User: The target is small ubiquitin-related modifier (SUMO) from Thalictroideae: MSTVSKRKRGEDSKETSMNHPNHVNLKVKGLDGTEVCYRVKRNLPLGQLLNTYCERQSLEFKTVAFLLNGKRIKERHTPAQLHMEDGDEIDAMLHQGGGGPEV
The starting minibinder is: SVRELIRELERRGKTMAEREIRDENGRLYRIVLVELGGRYYALLYNENGNVVAVYEVLSPGIMIRRPANEERVTEEMLDAMYELYREVKRRRQ

Folding the sequences together gives this model.
């Protein structure tokens, strides 16, 4: 009698990407034409990348909208959840709502 | 420039950790994690001692690419850079 061990394929199933890279190369483009190239694990939230971009560009995070293909990105989303691929570009834009001078 | 960054890292950087790794063809590389100015960088050396990649490591799993060479960097090398960074950050907390 052959014993068939029926176990969940949780761990093996989670390795669905044979030869699939665990990283994605992303580009963040500002309105001034600057570009920063990041290499990011697919399973990590983008929040730190987006916050670091703002820090390095001397931008306040709350004033910037980040878009992938015109769709707003949330800090908790990962590249895997958004199905990002190498070369994908995130557009960094100032929030709509008027940047009029302060009084 | 990247060349100027590499020179500064090699001259003034504090080596925090290092690891050897081989590619699929058995070629030996060395990964050196360096701290300079509060930032962390991973340098990848080939067997001839030349730097073939430089990354600024922001956190485990996120780095800024600083193109230095056209050589391929494997996924295993990237994971090793993150592991070194995580180990160093854990000890310095």
């Amino acid at each position: 009698m052959s014993t068939v061990s029926k176990r969940k394929r949780g761990e093996d199933s989670k390795e669905t990407s044979m030869n699939h890279p665990n990283h994605v190369n992303l580009k963040v483009k500002g309105l001034d034409g600057t570009e920063v190239c990041y290499r990011v694990k697919r399973n990590l939230p983008l929040g730190q990348l987006l916050n670091t971009y703002c820090e390095r560009q001397s931008l306040e995070f709350k004033t910037v909208a980040f878009l992938l293909n015109g769709k707003r990105i949330k800090e908790r989303h990962t590249p895997a959840q958004l199905h990002m691929e190498d070369g994908d570009e995130i557009d960094a834009m100032l929030h709509q709502g008027g940047g009029g001078p302060e009084v | 420039s990247v060349r100027e960054l590499i020179r500064e890292l090699e001259r003034r950087g504090k080596t925090m950790a290092e690891r050897e790794i081989r590619d699929e063809n058995g070629r030996l590389y060395r990964i050196v994690l360096v701290e300079l100015g509060g930032r962390y960088y991973a340098l990848l050396y080939n067997e001839n001692g030349n730097v073939v990649a430089v990354y600024e490591v922001l956190s485990p799993g996120i780095m800024i690419r600083r193109p230095a060479n056209e050589e391929r960097v494997t996924e295993e090398m990237l994971d090793a850079m993150y592991e070194l960074y995580r180990e160093v950050k854990r000890r310095r907390q």

Advisor: All structures and effects described here come from computation, not from experiment.

User: The binder's Glu75 hydrogen-bonds to the target's His23 and Asn22 backbone and forms a salt bridge with its Arg39. Following Glu75→Tyr, how does binding compare with the starting baseline?

Advisor: It is predicted to be far worse, and no reliable bound arrangement emerges. A bulky, neutral ring probably cannot reproduce the carboxylate's polar contacts.

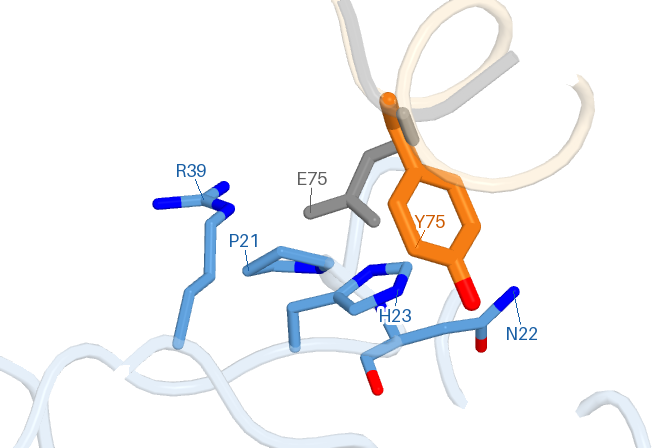
Glu75→Tyr overlaid on the baseline pose near Asn22, His23 and Arg39, with the old side chain gray, the new one orange and target residues blue. Dashes in these pictures mark polar contacts in a single prediction; the text follows the consensus of the predictions, so the two can differ.

User: The binder's Leu58 rests against the target's Tyr38 and Thr52 and hydrogen-bonds to Gln48 through its backbone. Is binding diminished with Leu58→Asn?

Advisor: Yes, greatly, in the prediction, which cannot place the binder with confidence. A polar amide is likely a poor substitute for leucine's nonpolar packing.

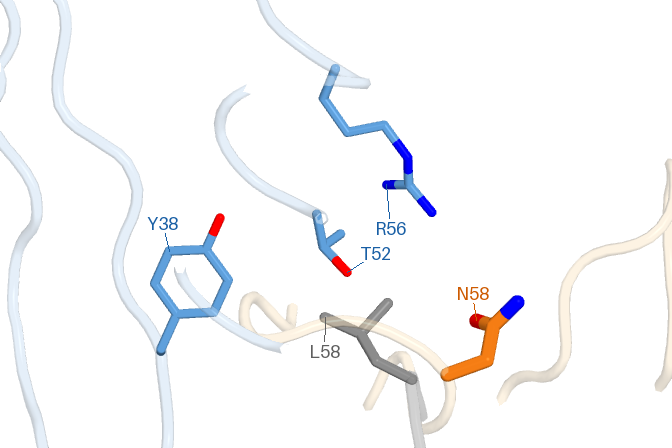
Leu58→Asn overlaid on the baseline pose, with the target's Tyr38, Thr52 and Arg56.

User: The binder's Ile64 lies against the target's Tyr38. In which direction does Ile64→Leu push binding?

Advisor: Nowhere; predicted binding stays about level, so Ile64 remains. Leucine also meets Tyr38, and its similar size and greasiness seem sufficient, although some contacts elsewhere drop away.

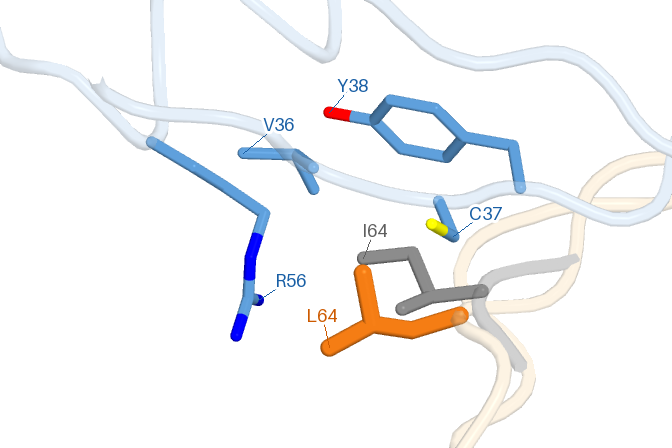
Ile64→Leu beside the target's Val36, Tyr38 and Arg56.

User: The binder's Tyr82 leans on the target's His23 and Lys41. Does Tyr82→Ser reduce binding?

Advisor: No, computed binding holds, and the baseline is unchanged. Serine makes no lasting contact with the target, which suggests that the ring is dispensable here.

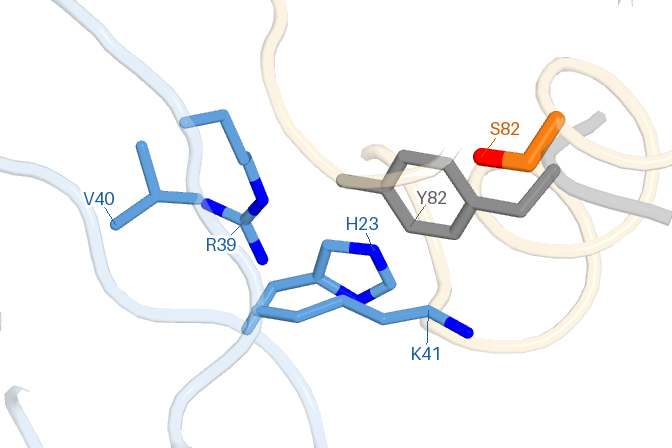
Tyr82→Ser near the target's His23, Arg39 and Lys41.

User: The binder's Ser59 hydrogen-bonds to the target's Gln48. How does the Ser59→Thr design compare with the baseline?

Advisor: It is expected to bind comparably, so Ser59 stays. Threonine sits against Gln48 without the hydrogen bond, so that bond appears to be nonessential.

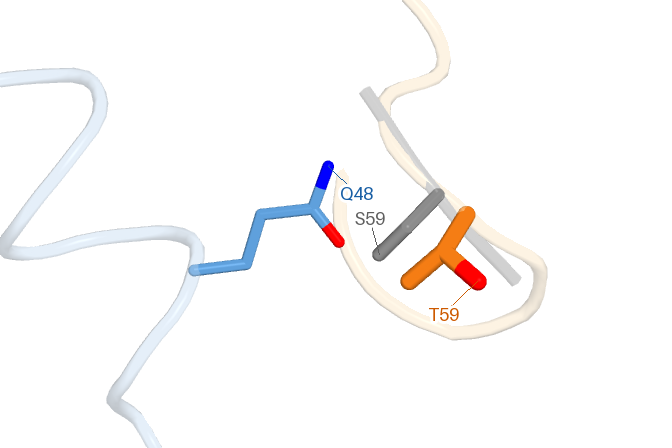
Ser59→Thr next to the target's Gln48.

User: Is binding diminished when Glu75→Val replaces the binder's link to the target's Asn22, His23 and Arg39?

Advisor: Yes, the predicted loss is large, with no convincing model of the complex. Valine is much smaller than tyrosine yet fares badly too, which points to the missing carboxylate more than to bulk.

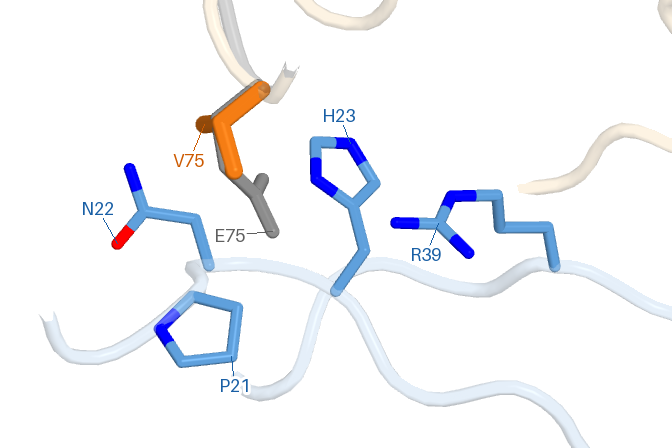
Glu75→Val overlaid on the baseline pose, with the target's Asn22, His23 and Arg39.

User: The binder's Ile62 nestles among the target's Val40, Gln48 and Leu49. Which way does Ile62→Leu push binding?

Advisor: Upward, by prediction, and this design becomes the baseline. Leucine keeps those neighbors and reaches Tyr38, while the binder's Leu58 and Arg65 lose touch with that ring. Branching one carbon farther from the backbone may fit this largely hydrophobic pocket better.

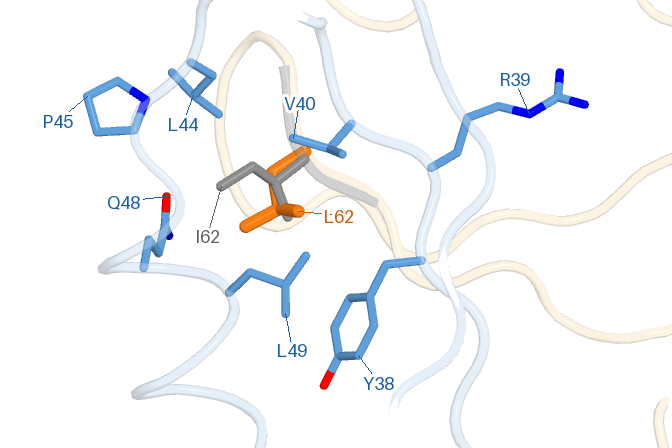
Ile62→Leu among the target's Tyr38, Val40, Gln48 and Leu49.

User: In this baseline, the binder's Glu75 touches the target's Pro21 and Asn22 and hydrogen-bonds to His23 and the Asn22 backbone. Does Glu75→Asp reduce binding?

Advisor: No, modelled binding is about the same, and Glu75 is retained. Aspartate keeps only the hydrogen bond to His23, hinting that a carboxylate able to reach this histidine is what matters most.

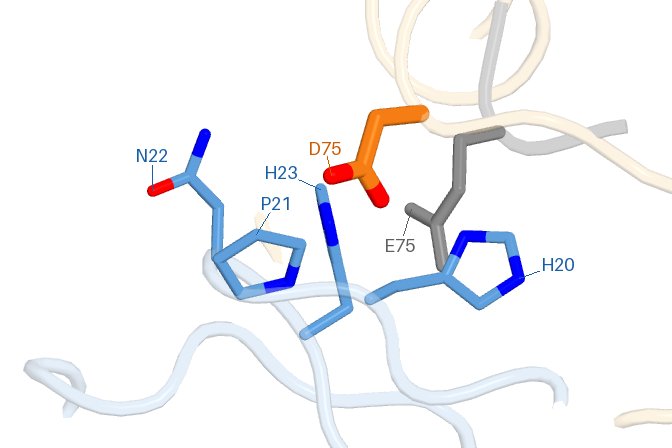
Glu75→Asp beside the target's Pro21, Asn22 and His23.

User: The binder's Ile64 still contacts the target's Tyr38. Following Ile64→Met, how does binding compare?

Advisor: It is predicted to be worse than the baseline. Methionine spreads across the target's Val36, Tyr38 and Arg56, but the wider reach does not help. A compact, branched side chain such as isoleucine or leucine may cost less to hold in place than a flexible one.

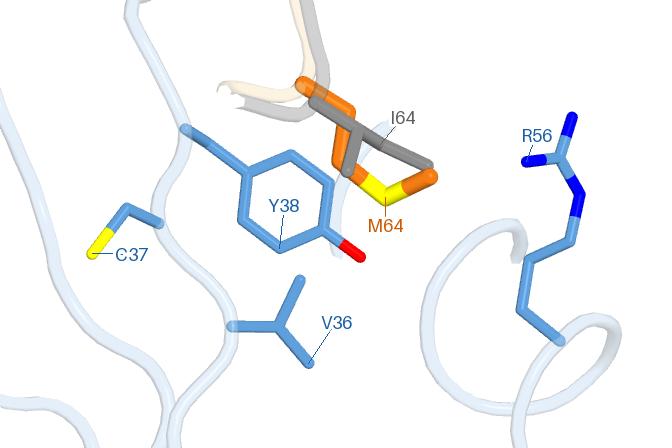
Ile64→Met with the target's Val36, Tyr38 and Arg56.

User: The binder's Leu58 now packs only against the target's Thr52. Is binding diminished in the Leu58→Phe design?

Advisor: Yes, computed binding falls sharply. The ring keeps Thr52 and extends to the target's Arg56. Being hydrophobic is apparently not enough here, and the ring may be too large for the space.

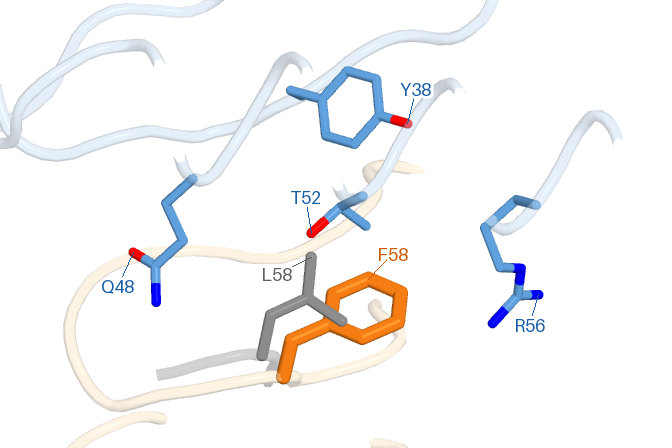
Leu58→Phe near the target's Tyr38, Thr52 and Arg56.

User: The binder's Gly61, in a loop, shares a backbone hydrogen bond with the target's Lys41. In which direction does Gly61→Tyr move binding?

Advisor: Steeply downward in the prediction, leaving the binder's position uncertain. Glycine allows backbone angles that other residues resist, so tyrosine may distort the loop or crowd the target.

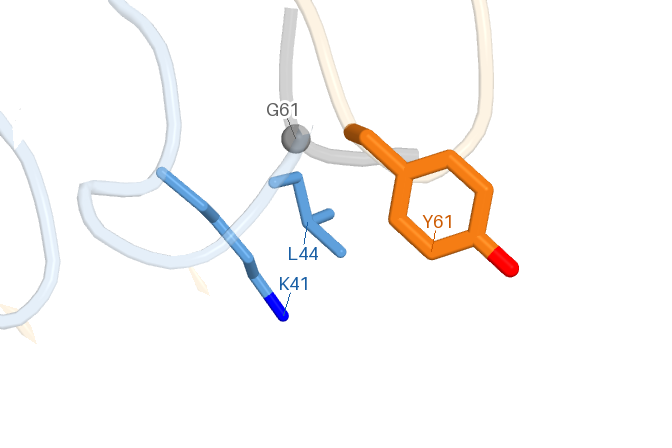
Gly61→Tyr beside the target's Lys41 and Leu44.

User: The binder's Leu62 is surrounded by the target's Tyr38, Val40, Gln48 and Leu49. Does Leu62→Gln reduce binding?

Advisor: Yes, a large reduction is predicted, and no trustworthy complex forms. Burying an amide here would probably strip away its water without supplying enough hydrogen-bond partners in return.

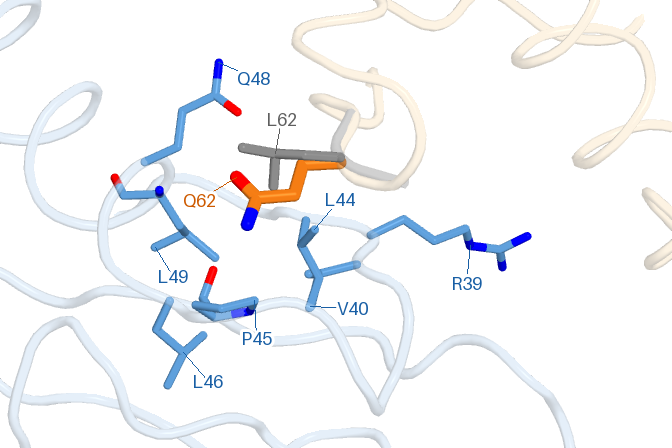
Leu62→Gln overlaid on the baseline pose, among the target's Val40, Gln48 and Leu49.

User: Back at the binder's Leu58, against the target's Thr52, how does Leu58→Met compare with the baseline?

Advisor: It is expected to bind far worse. Like phenylalanine, methionine touches the target's Thr52 and Arg56. The contacts alone do not explain so large a drop, but the site may depend on leucine's short, forked shape.

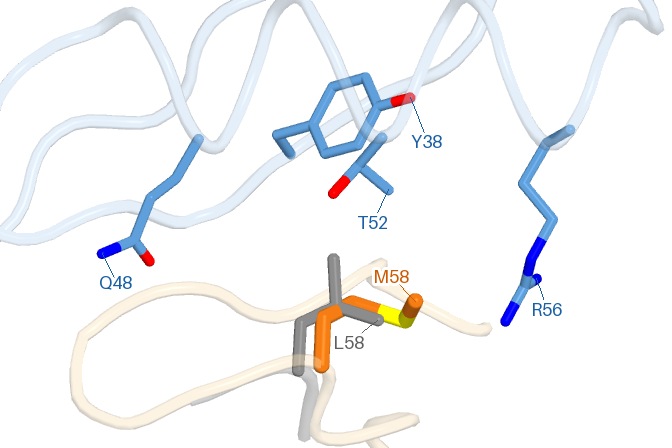
Leu58→Met near the target's Tyr38, Thr52 and Arg56.

User: Is binding diminished if Leu58→Glu changes that same contact with the target's Thr52?

Advisor: Yes, severely, according to the model, which settles on no dependable binding arrangement. The target's Arg56 is nearby, but any attraction seems unable to offset placing a charge where leucine packs.

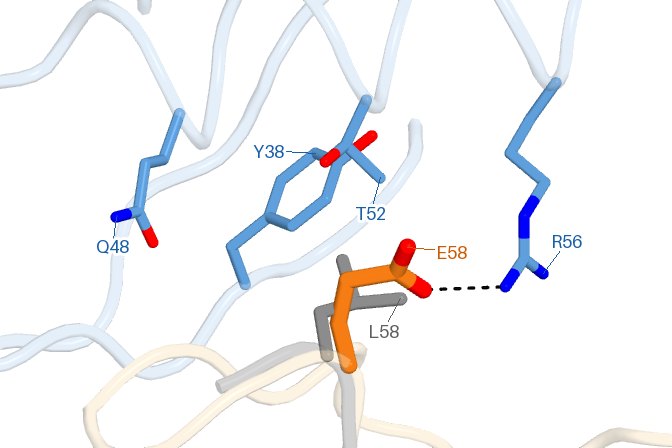
Leu58→Glu with the target's Gln48, Thr52 and Arg56.

User: The binder's Glu75 still engages the target's Pro21, Asn22 and His23. Which way does Glu75→Ala push binding?

Advisor: Far downward, by prediction, with the docking left unresolved. Alanine is unlikely to clash and suits a helix, so the lost carboxylate is the simplest explanation, as with tyrosine and valine.

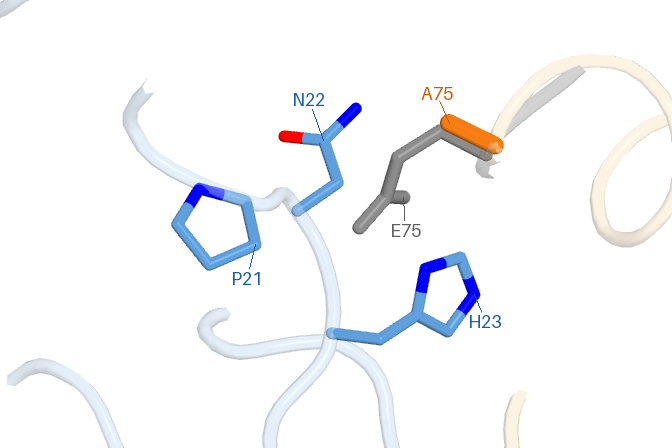
Glu75→Ala overlaid on the baseline pose, with the target's Pro21, Asn22 and His23.

User: The binder's Met63 makes a backbone hydrogen bond with the target's Arg39. Does Met63→Phe reduce binding?

Advisor: No, it increases predicted binding, and this design is the new baseline. Phenylalanine preserves the backbone bond and lays its ring against the target's His23 and Arg39, whose flat groups plausibly suit an aromatic partner. The binder's Glu75 also regains its salt bridge with Arg39, while its Tyr82 leaves His23.

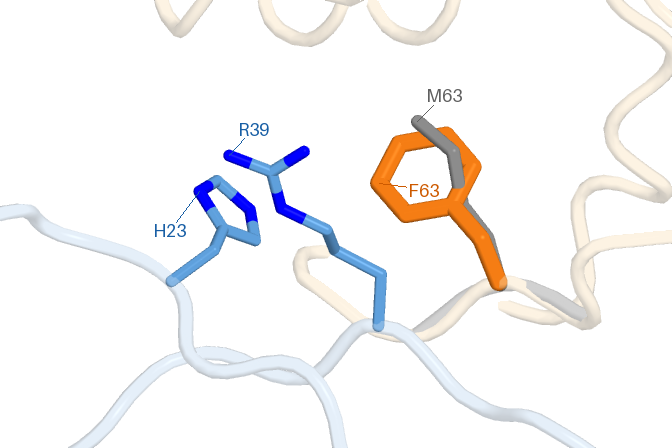
Met63→Phe beside the target's His23 and Arg39.

User: With Phe63 in place, the binder's Leu62 contacts the target's Val40, Gln48 and Leu49. Following Leu62→Ile, how does binding compare?

Advisor: It is modelled as far worse than the baseline. Isoleucine adds the target's Tyr38 and Leu44 to those neighbors, yet the binder's Phe63 loses contact with His23. Branching close to the backbone may shift the strand, and the result agrees with the earlier preference for leucine.

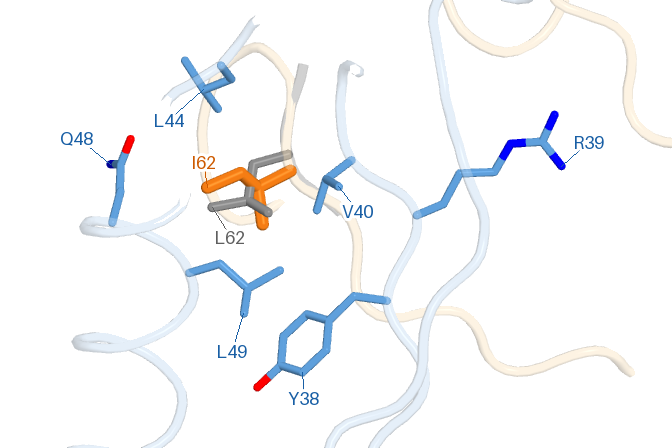
Leu62→Ile among the target's Tyr38, Val40, Leu44, Gln48 and Leu49.

User: The binder's Glu75 now touches and hydrogen-bonds to the target's Asn22 and His23, alongside its salt bridge with Arg39. Is binding diminished by Glu75→Asp in this setting?

Advisor: No, it is essentially undiminished in the prediction, and the baseline keeps Glu75. Aspartate holds the hydrogen bonds and touches Pro21 but lacks the salt bridge. That bridge looks optional, though a new hydrogen bond from the binder's Tyr55 to the target's Arg39 may compensate.

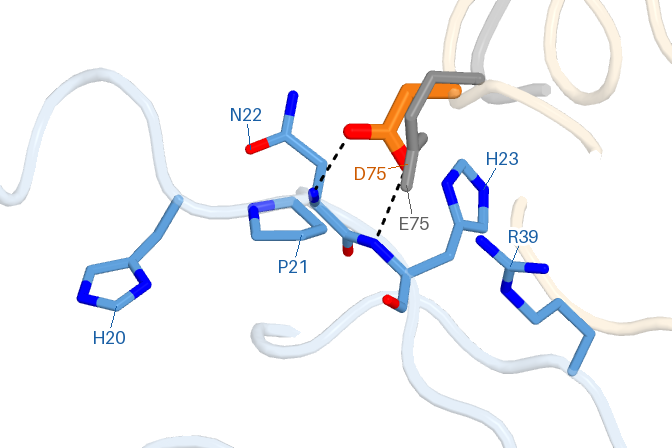
Glu75→Asp with the target's Pro21, Asn22, His23 and Arg39.

User: The binder's Glu71 sits in a loop and has no persistent contact with the target. In which direction does Glu71→Pro push binding?

Advisor: Strongly downward, as computed. Proline makes no regular target contact either, so the contacts offer no explanation. Its rigid backbone might disturb the loop leading into the helix that carries Glu75.

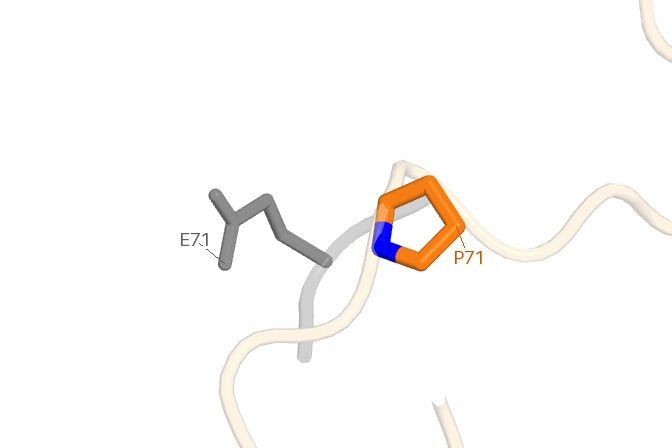
Glu71→Pro with the earlier binder overlaid on the new pose and no target residue close enough to draw.

User: Which design is best overall, and what does this target want from a binder?

Advisor: The best carries Ile62→Leu and Met63→Phe. It is predicted to bind far better than the starting design, with a confidently modelled interface.

Its sequence is: SVRELIRELERRGKTMAEREIRDENGRLYRIVLVELGGRYYALLYNENGNVVAVYEVLSPGLFIRRPANEERVTEEMLDAMYELYREVKRRRQ

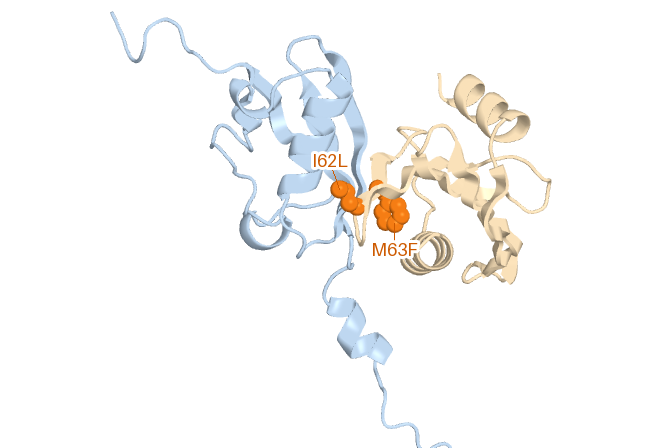
The final complex, with the target pale blue, the binder pale orange and the side chains that differ from the start as orange spheres.

Advisor: The predictions favor a binder strand that pairs with the edge of the target's sheet, using the backbones of Gly61, Phe63 and Arg65 to meet the target's Lys41, Arg39 and Cys37. Along that stretch, they prefer glycine at 61, leucine at 62 against the target's Val40, Gln48 and Leu49, an aromatic ring at 63 against its His23 and Arg39, and isoleucine or leucine at 64 against its Tyr38.

Beside the strand, binder position 58 favors leucine against the target's Thr52 over every replacement tried. Position 75 calls for a carboxylate, from glutamate or aspartate, that hydrogen-bonds to the target's His23. Positions 59 and 82 appear more forgiving, though each is tested with only one replacement.

The predictions argue against polar side chains at binder positions 58 and 62, isoleucine at 62, longer or bulkier ones at 58, methionine at 64, bulk at 61, loss of the acid at 75 and proline at 71. At the hydrophobic positions, a well-matched shape appears to count for more than touching additional target residues.